# Fitting an antibody Fv to a Roadblock/LC7 domain

This site on a Roadblock/LC7 domain-containing protein from Comamonadaceae mixes exposed hydrophobic side chains with acidic and basic ones, spread over strands, loops and helices. A binder has to cover the greasy surface without stranding the neighbouring charges away from water or a partner.

Target sequence: MTTVEAFIYQLAAFPGVEGCALVDADTGMAWHHAGSMPDMEQIGEASIEFWRVHKRLSSHFRDFGNFNSSAHSFANRVIALFPCSREPALVLVCVATKGNIDWVRWGEKLAGLKHALALPRDQHLAGG

Starting Fv: VH: QVQLQHSGGGLEQPGGSLRISCAASGFTFSSYPMSWVRQAPGKGLQWVSTIKKSGSSAHYADSVRGRFTVSRDTSKNMVYLQMNSLRVEDTALYYCVKLYPYFDFWGQGTLVTVSS VL: DIQMTQSPATLSVSPGETVTLSCRASQSYDTSVAWYRHKAGQAPMILVSGTTNLYSGAPARFSGSGYGTEFTLTITSLQSEDFAVYYCLQRYRGSWTFGQGTKVEVK

Predicted structure:
């Protein structure tokens, strides 16, 4: 299991988080996914289209500052998207319940994932 | 070292079938999608198919969709390409390629020839 | 469906020259391109990813640029191993599309 892959499992393991997928925004293919959601890979890949809409429309919002995240609220769940890397273009998709989730600690783990993705590509392969 | 070892190429008639294989070593095979890329004689590189790391689904170029099936066996570190309803234009050197997120390690290729 | 058109088809140059190869996408998808060198009898080698990023292990004489639908690869001080065919690649929505290639040959 790679270092990047291990972060996905840890992010998906938070109470109230039902799954995470790290999705290549160019191809729409999930690199990794984890969690209890049975269709997490398919949900992550479908959700990248929300990011594509934002990217296509981004010139309308350039004075708002950098894009941080989006959240798509359903009756029982939230789908949240977090850009994690610009090259390759990677987005973390998180499916969570609408309950009490420790988003502060989850966000600290997400920062760790972003840091790991910023290292040289051969270091992404650590853990063999 | 990453190694991608080909087998299964050869000669077949139009309308026939052939299966080519790729044995992977030197990396954590289960963590990466795999691709097939081909080059017909005198032509450029053409992507054929990509299979996700789980093997749950795959992508295909339009020219092979419905005729070719990519699969993998993680316990054996193998990638397969089943080629059915072969056409003369499928004649090419077929490369097995590791993907992350670009085609960064290539096998030496196996030749598939389709002729009467 | 993306089409990637490379120009010129063939480029005749001498060692030590600086050359620029072009690649045009049929549509803008706000994605990046990669560049490959393919020497006869060898596997292709990635040179540039993300339009501008020199890939690990690629020689420093290679550089990429581009915007929208127009992308270029520049080779400064062309070496003997650089006489080869070069491909651009775009990755979009479950498709990987190569350009048709540019052959760089000795004058």
């Amino acid at each position: 299991m790679t270092t990047v892959e291990a972060f996905i499992y840890q992010l998906a393991a938070f109470p109230g988080v039902e799954g995470c997928a790290l999705v290549d925004a160019d191809t729409g293919m999930a690199w990794h996914h984890a969690g209890s959601m049975p269709d997490m890979e398919q949900i992550g890949e479908a959700s990248i289209e929300f990011w594509r809409v934002h990217k296509r429309l981004s010139s309308h919002f350039r004075d708002f500052g950098n894009f941080n995240s989006s959240a798509h609220s359903f009756a029982n769940r939230v789908i949240a998207l977090f850009p994690c890397s610009r090259e390759p273009a990677l987005v973390l998709v998180c499916v969570a319940t609408k309950g009490n989730i420790d988003w502060v600690r989850w966000g600290e783990k997400l920062a760790g994932l972003k840091h790991a993705l910023a290292l040289p590509r051969d270091q992404h392969l650590a853990g063999g | 070292q990453v190694q991608l070892q080909h087998s299964g190429g050869g000669l077949e008639q139009p309308g026939g079938s052939l299966r080519i294989s790729c044995a992977a070593s030197g990396f954590t095979f289960s963590s990466y999608p795999m691709s097939w890329v081909r080059q017909a004689p005198g032509k450029g590189l053409q992507w054929v198919s990509t299979i996700k790391k789980s093997g749950s689904s795959a992508h295909y170029a339009d020219s092979v969709r419905g005729r070719f099936t990519v699969s993998r066996d993680t316990s054996k570190n193998m990638v397969y390409l089943q080629m059915n309803s072969l056409r003369v234009e499928d004649t090419a050197l077929y490369y097995c390629v590791k993907l992350y997120p670009y085609f960064d390690f290539w096998g030496q290729g196996t030749l598939v020839t389709v002729s009467s | 469906d993306i089409q990637m058109t490379q120009s010129p088809a063939t480029l005749s140059v001498s060692p030590g020259e600086t050359v620029t190869l072009s690649c045009r996408a049929s549509q803008s998808y706000d994605t990046s391109v990669a560049w490959y060198r393919h020497k006869a009898g060898q596997a292709p080698m990635i040179l540039v990813s993300g339009t501008t990023n020199l890939y690990s292990g690629a020689p420093a004489r290679f550089s990429g640029s581009g915007y929208g639908t127009e992308f270029t690869l520049t080779i400064t001080s062309l070496q003997s191993e650089d006489f080869a065919v070069y491909y651009c690649l775009q990755r979009y929505r479950g498709s990987w599309t190569f350009g048709q290639g540019t052959k760089v040959e000795v004058k």

All structures and binding effects here are computed estimates that experiments would have to confirm. Binder residues are marked HC (heavy chain) or LC (light chain), and numbering is sequential along each chain, following no antibody scheme. The starting Fv is the current lead until a design surpasses it.

## Design 1: LC G50P

With LC G50P, the binder is predicted to bind less tightly. The CDR-L2 glycine makes a backbone hydrogen bond to target E87. Proline, which has no amide hydrogen, loses that bond and rests against target D26 as the pose shifts. The new packing apparently does not repay the loss, and glycine stays.

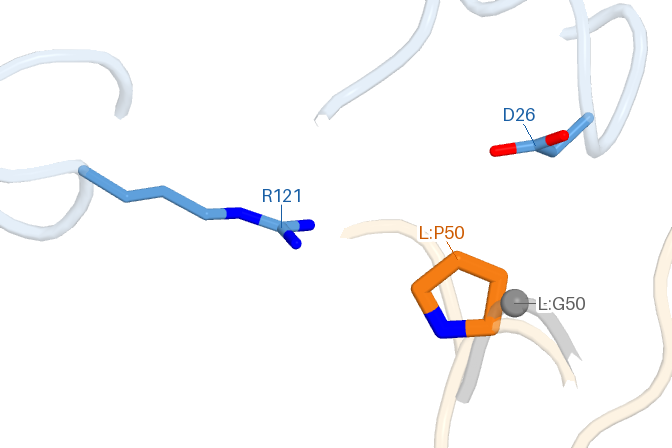
LC G50P near target D26 and R121, with the old binder laid onto the new pose (old side chain gray, new one orange, target residues blue). Each close-up shows one of several predicted models, with close polar atoms joined by dashes; the discussion ignores those that don't recur across predictions.

## Design 2: LC R91K and LC R93A

The CDR-L3 pair LC R91K and LC R93A greatly weakens predicted binding. In the current lead, LC R91 forms salt bridges with target D24 and D26, while LC R93 pairs with target E49 and packs against target R52 despite their like charge. The variant cannot be placed reliably. Lysine lacks arginine's broad hydrogen-bonding group and alanine has no charge, so either could be responsible. Both are dropped.

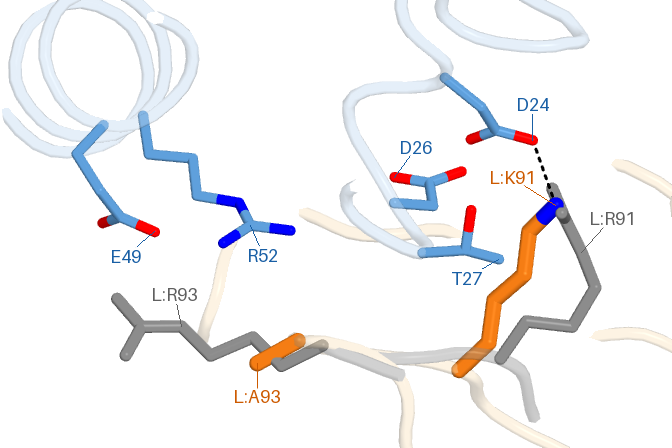
LC R91K and LC R93A with target D24, D26, T27, E49 and R52.

## Design 3: HC P101F and LC V33A

HC P101F with LC V33A: a better predicted binder than the current lead. The CDR-H3 proline touches target W31 and P88. Phenylalanine keeps both and reaches target L90 and R121, plausibly filling this largely hydrophobic patch better. The pose shifts, bringing HC P33 and HC L99 onto target W31 but breaking polar contacts with target E5. LC position 33 has no consistent contact before or after, though an indirect contribution remains possible. Both mutations are carried forward.

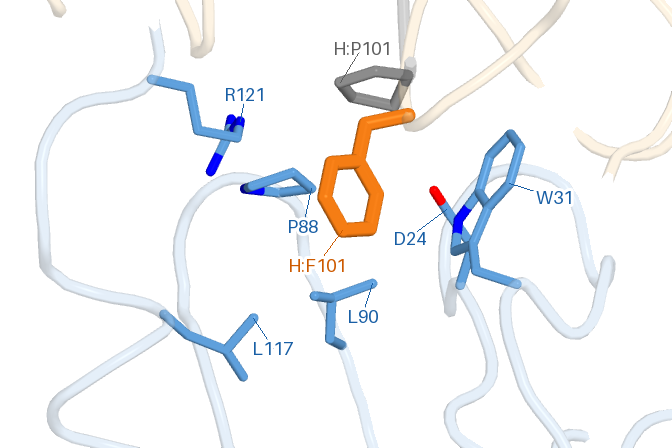
HC P101F among target D24, W31, P88, L90, L117 and R121.

## Design 4: HC Y100N

What HC Y100N does to modelled binding is reduce it. In the current lead, this CDR-H3 tyrosine lies against target W31 and H32 and hydrogen-bonds to the latter. Asparagine only grazes target R121. Contacts with target E5 return in the shifted pose, but seem not to make up for the missing ring, so tyrosine remains.

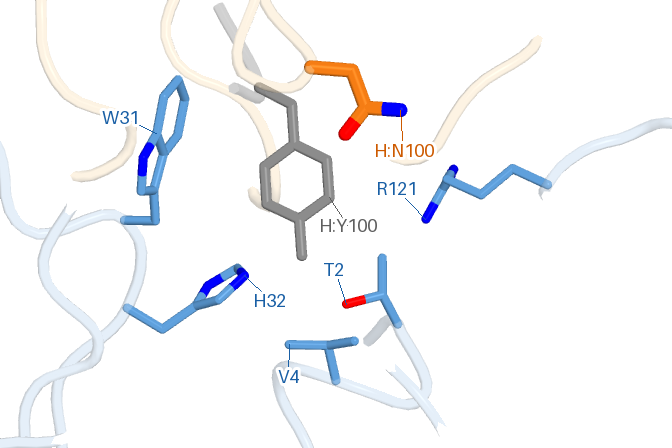
HC Y100N with target T2, V4, W31, H32 and R121.

## Design 5: LC G94P

With LC G94P, the binder is expected to hold the target less tightly. The CDR-L3 glycine just brushes target T27, and proline makes no lasting contact. The pose moves, and HC Y100 loses its packing on target W31 and its hydrogen bond to target H32. Proline may constrain the loop unfavourably while offering nothing in return, and it is set aside.

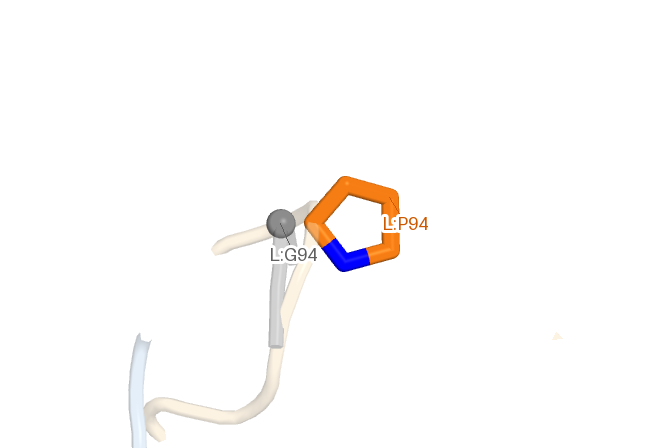
LC G94P, with no target residue close enough to be drawn.

## Design 6: HC Y100R

In CDR-H3, HC Y100R weakens computed binding. Arginine gives up the tyrosine's contacts with target W31 and H32, packs against target R121 and L125, and forms a salt bridge with target D122. It also puts a positive charge beside target R121. That repulsion and the lost ring probably outweigh the new bridge, and the current lead stands.

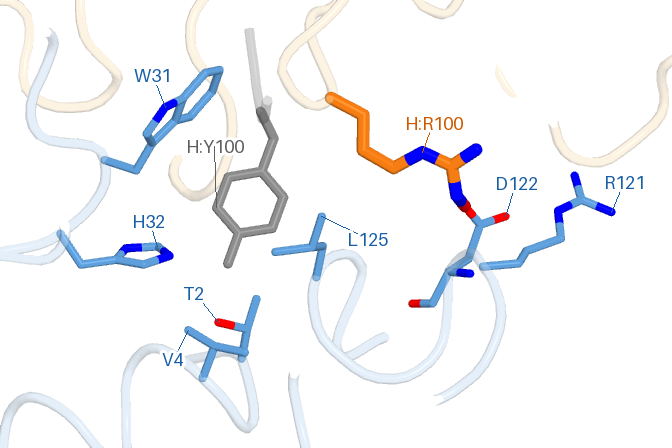
HC Y100R with target W31, H32, R121, D122 and L125.

## Design 7: LC Y55S

LC Y55S: predicted to be a poorer binder than the current lead. The CDR-L2 tyrosine leans on target Q123, whereas serine, presumably too short, finds no steady partner. HC Y100 also loses contacts with target W31 and H32, so the cost may not be purely local. Tyrosine is retained.

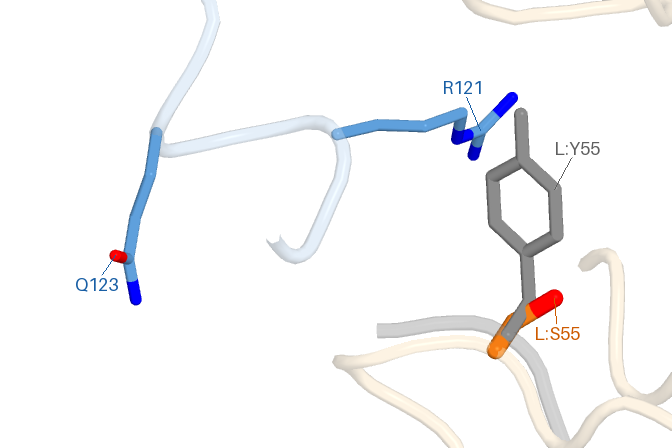
LC Y55S beside target R121 and Q123.

## Design 8: HC L99F and LC S49W

What HC L99F and LC S49W together do to predicted binding is reduce it sharply. In the current lead, HC L99 sits against target W31, and the framework residue LC S49 hydrogen-bonds to target E87. No trustworthy pose emerges for the variant. Crowding by the larger rings is a reasonable guess, but their effects cannot be separated. Neither is kept.

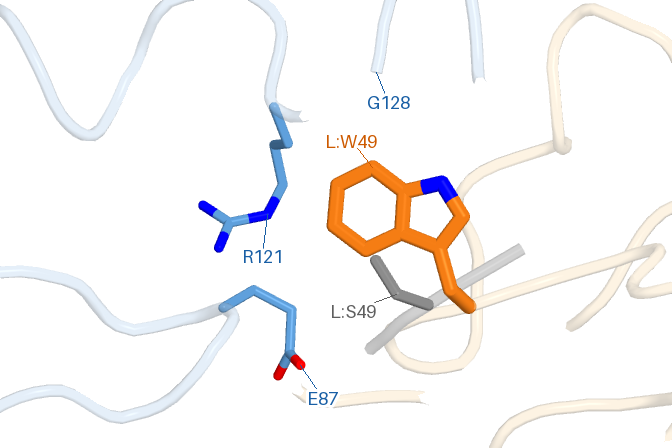
LC S49W with target E87, R121 and G128.

## Design 9: HC D104N

With HC D104N, the modelled binder holds less tightly. The CDR-H3 aspartate contacts target A126, while asparagine only skims target D122, Q123 and H124. The side chains are nearly the same size, which points to charge. This aspartate pairs with target R121 in the starting complex, so attraction to that region may still matter. Aspartate stays.

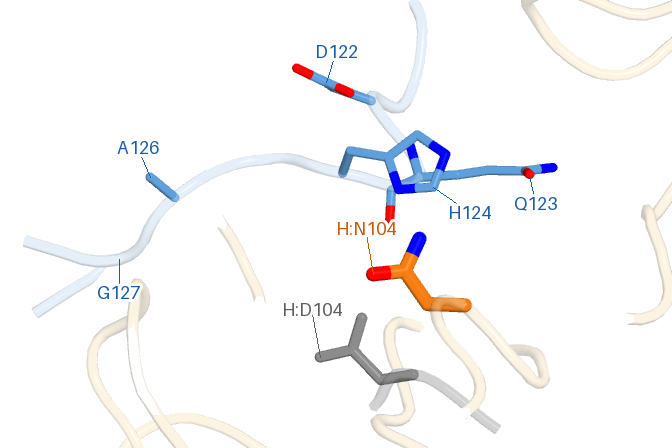
HC D104N with target D122, Q123, H124, A126 and G127.

## Design 10: LC S49N

The framework mutation LC S49N weakens predicted binding. Serine's hydrogen bond to target E87 gives way to a glancing contact, and the pose shifts. Asparagine can also donate hydrogen bonds, so the difficulty is probably geometric, with the short hydroxyl better placed to meet the carboxylate. The current lead is unchanged.

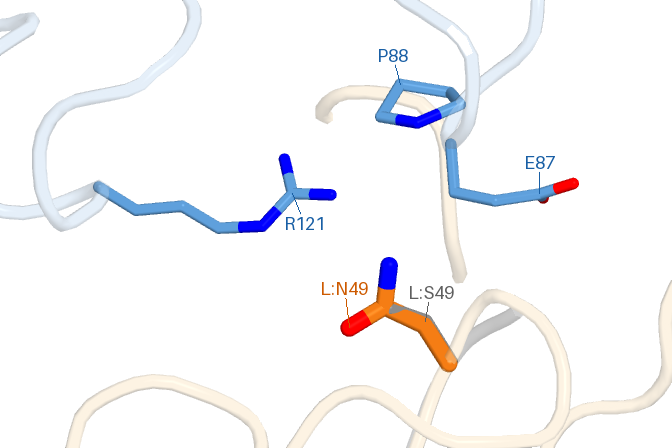
LC S49N near target E87, P88 and R121.

## Design 11: HC S31T and HC F101L

HC S31T with HC F101L: expected to bind more poorly than the current lead. At HC position 31, serine and threonine alike make only marginal contact with target E5 and W31. Leucine keeps the phenylalanine's contacts with target W31, P88 and L90 but no longer reaches target R121. That loss is the more visible explanation, although this design does not isolate it. Both mutations are discarded.

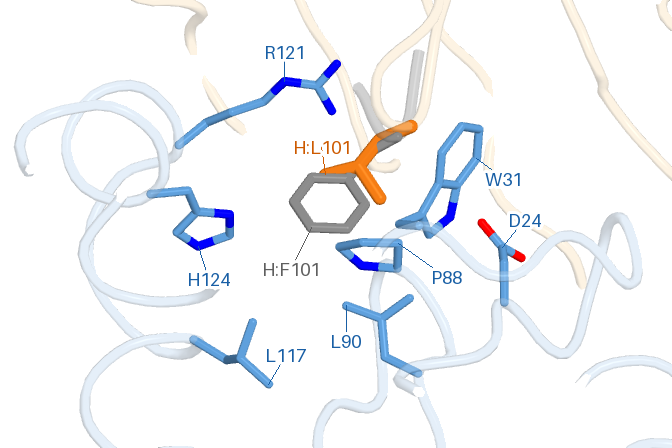
HC F101L among target W31, P88, L90, L117 and R121.

## Design 12: HC K53P and HC F101P

The effect of HC K53P and HC F101P on computed binding is a large drop. The CDR-H2 lysine hydrogen-bonds to target H33 and lies against target E41, while the phenylalanine covers the patch around target W31. The variant has no dependable pose and is rejected. Since the starting Fv docks with proline at HC position 101, the CDR-H2 proline may add damage of its own, but it is not tested alone.

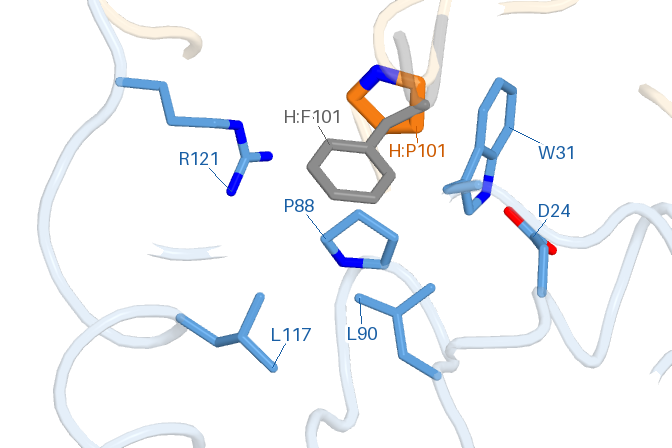
HC F101P, laid onto the earlier design's pose, with target W31, P88, L90 and R121.

## Design 13: HC P33A

With HC P33A, the binder is predicted to bind more tightly. The CDR-H1 proline touches target M29 and W31, and alanine touches only the tryptophan, so local contacts do not explain the gain. The smaller, less constrained residue may let the Fv settle differently. In the new pose, HC S31 hydrogen-bonds to target E5, HC Y32 meets target T2 and HC K52 meets target M29, although HC K53 and HC Y100 give up some contacts. This design becomes the current lead.

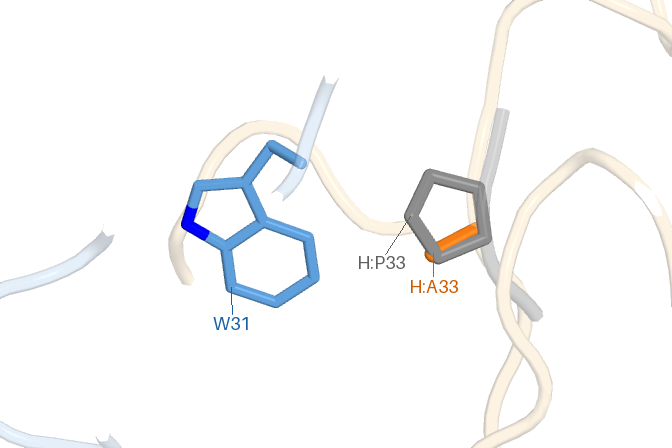
HC P33A beside target W31, with the old binder laid onto the new pose.

## Design 14: LC G94Y

In CDR-L3, LC G94Y strengthens predicted binding. Where glycine hardly reaches target T27, tyrosine makes a backbone-to-backbone hydrogen bond with it. It also packs across target G28, M29 and E45, and hydrogen-bonds to target E45 and the backbone of target G28. A ring tipped with a hydroxyl seems well suited to this boundary between greasy and acidic surface. The mutation is kept.

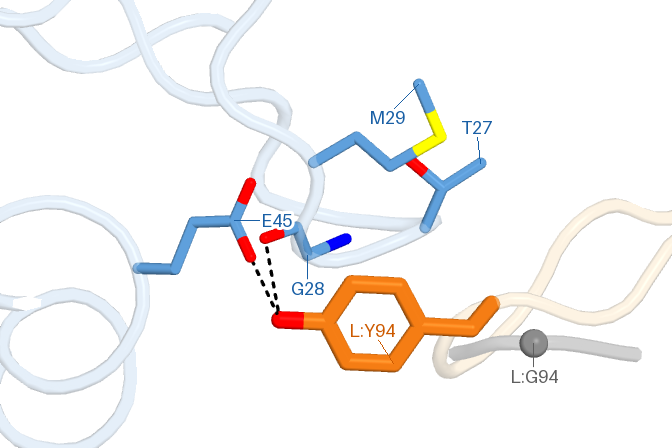
LC G94Y with target T27, G28, M29 and E45.

## What this target wants from a binder

The best overall is design 14, which carries HC P33A, HC P101F, LC V33A and LC G94Y. It is predicted to bind far better than the starting Fv, with a confidently modelled interface.

Final Fv: VH: QVQLQHSGGGLEQPGGSLRISCAASGFTFSSYAMSWVRQAPGKGLQWVSTIKKSGSSAHYADSVRGRFTVSRDTSKNMVYLQMNSLRVEDTALYYCVKLYFYFDFWGQGTLVTVSS VL: DIQMTQSPATLSVSPGETVTLSCRASQSYDTSAAWYRHKAGQAPMILVSGTTNLYSGAPARFSGSGYGTEFTLTITSLQSEDFAVYYCLQRYRYSWTFGQGTKVEVK

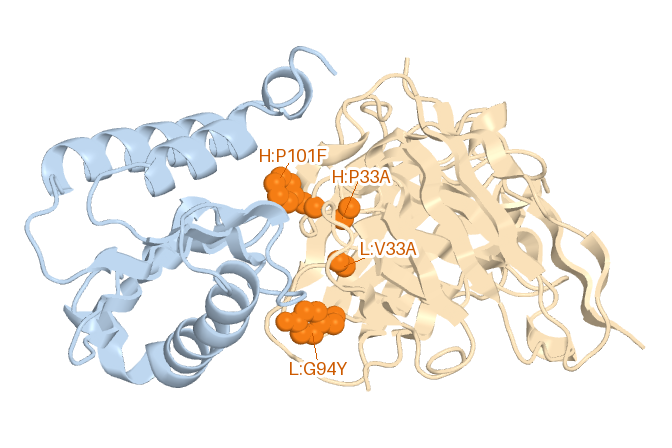
The final complex, with the target pale blue, the binder pale orange and side chains that differ from the start as orange spheres.

The predictions favor aromatic cover for the hydrophobic surface: HC F101 on target W31, P88 and L90, supported by HC L99, and LC Y94 across target M29 and E45. They also prefer alanine to proline at HC position 33, beside target W31. Around target R121, they favor the rings of HC Y100 and LC Y55 together with the negative charge of HC D104.

The target's acidic residues are met by cations and well-placed donors. In the final model, LC R91 and LC R93 pair with target D24, D26 and E49, while HC K52 and HC K53 pair with target E41, E45 and E5. Near target E87, the small LC S49 and LC G50 fare better than the replacements tried.

The predictions argue against proline at LC positions 50 and 94, shortening the contacting tyrosines, placing arginine at HC position 100 and neutralizing HC D104. The largest predicted losses come from paired changes: replacing both CDR-L3 arginines, enlarging HC L99 and LC S49, or putting prolines at HC positions 53 and 101.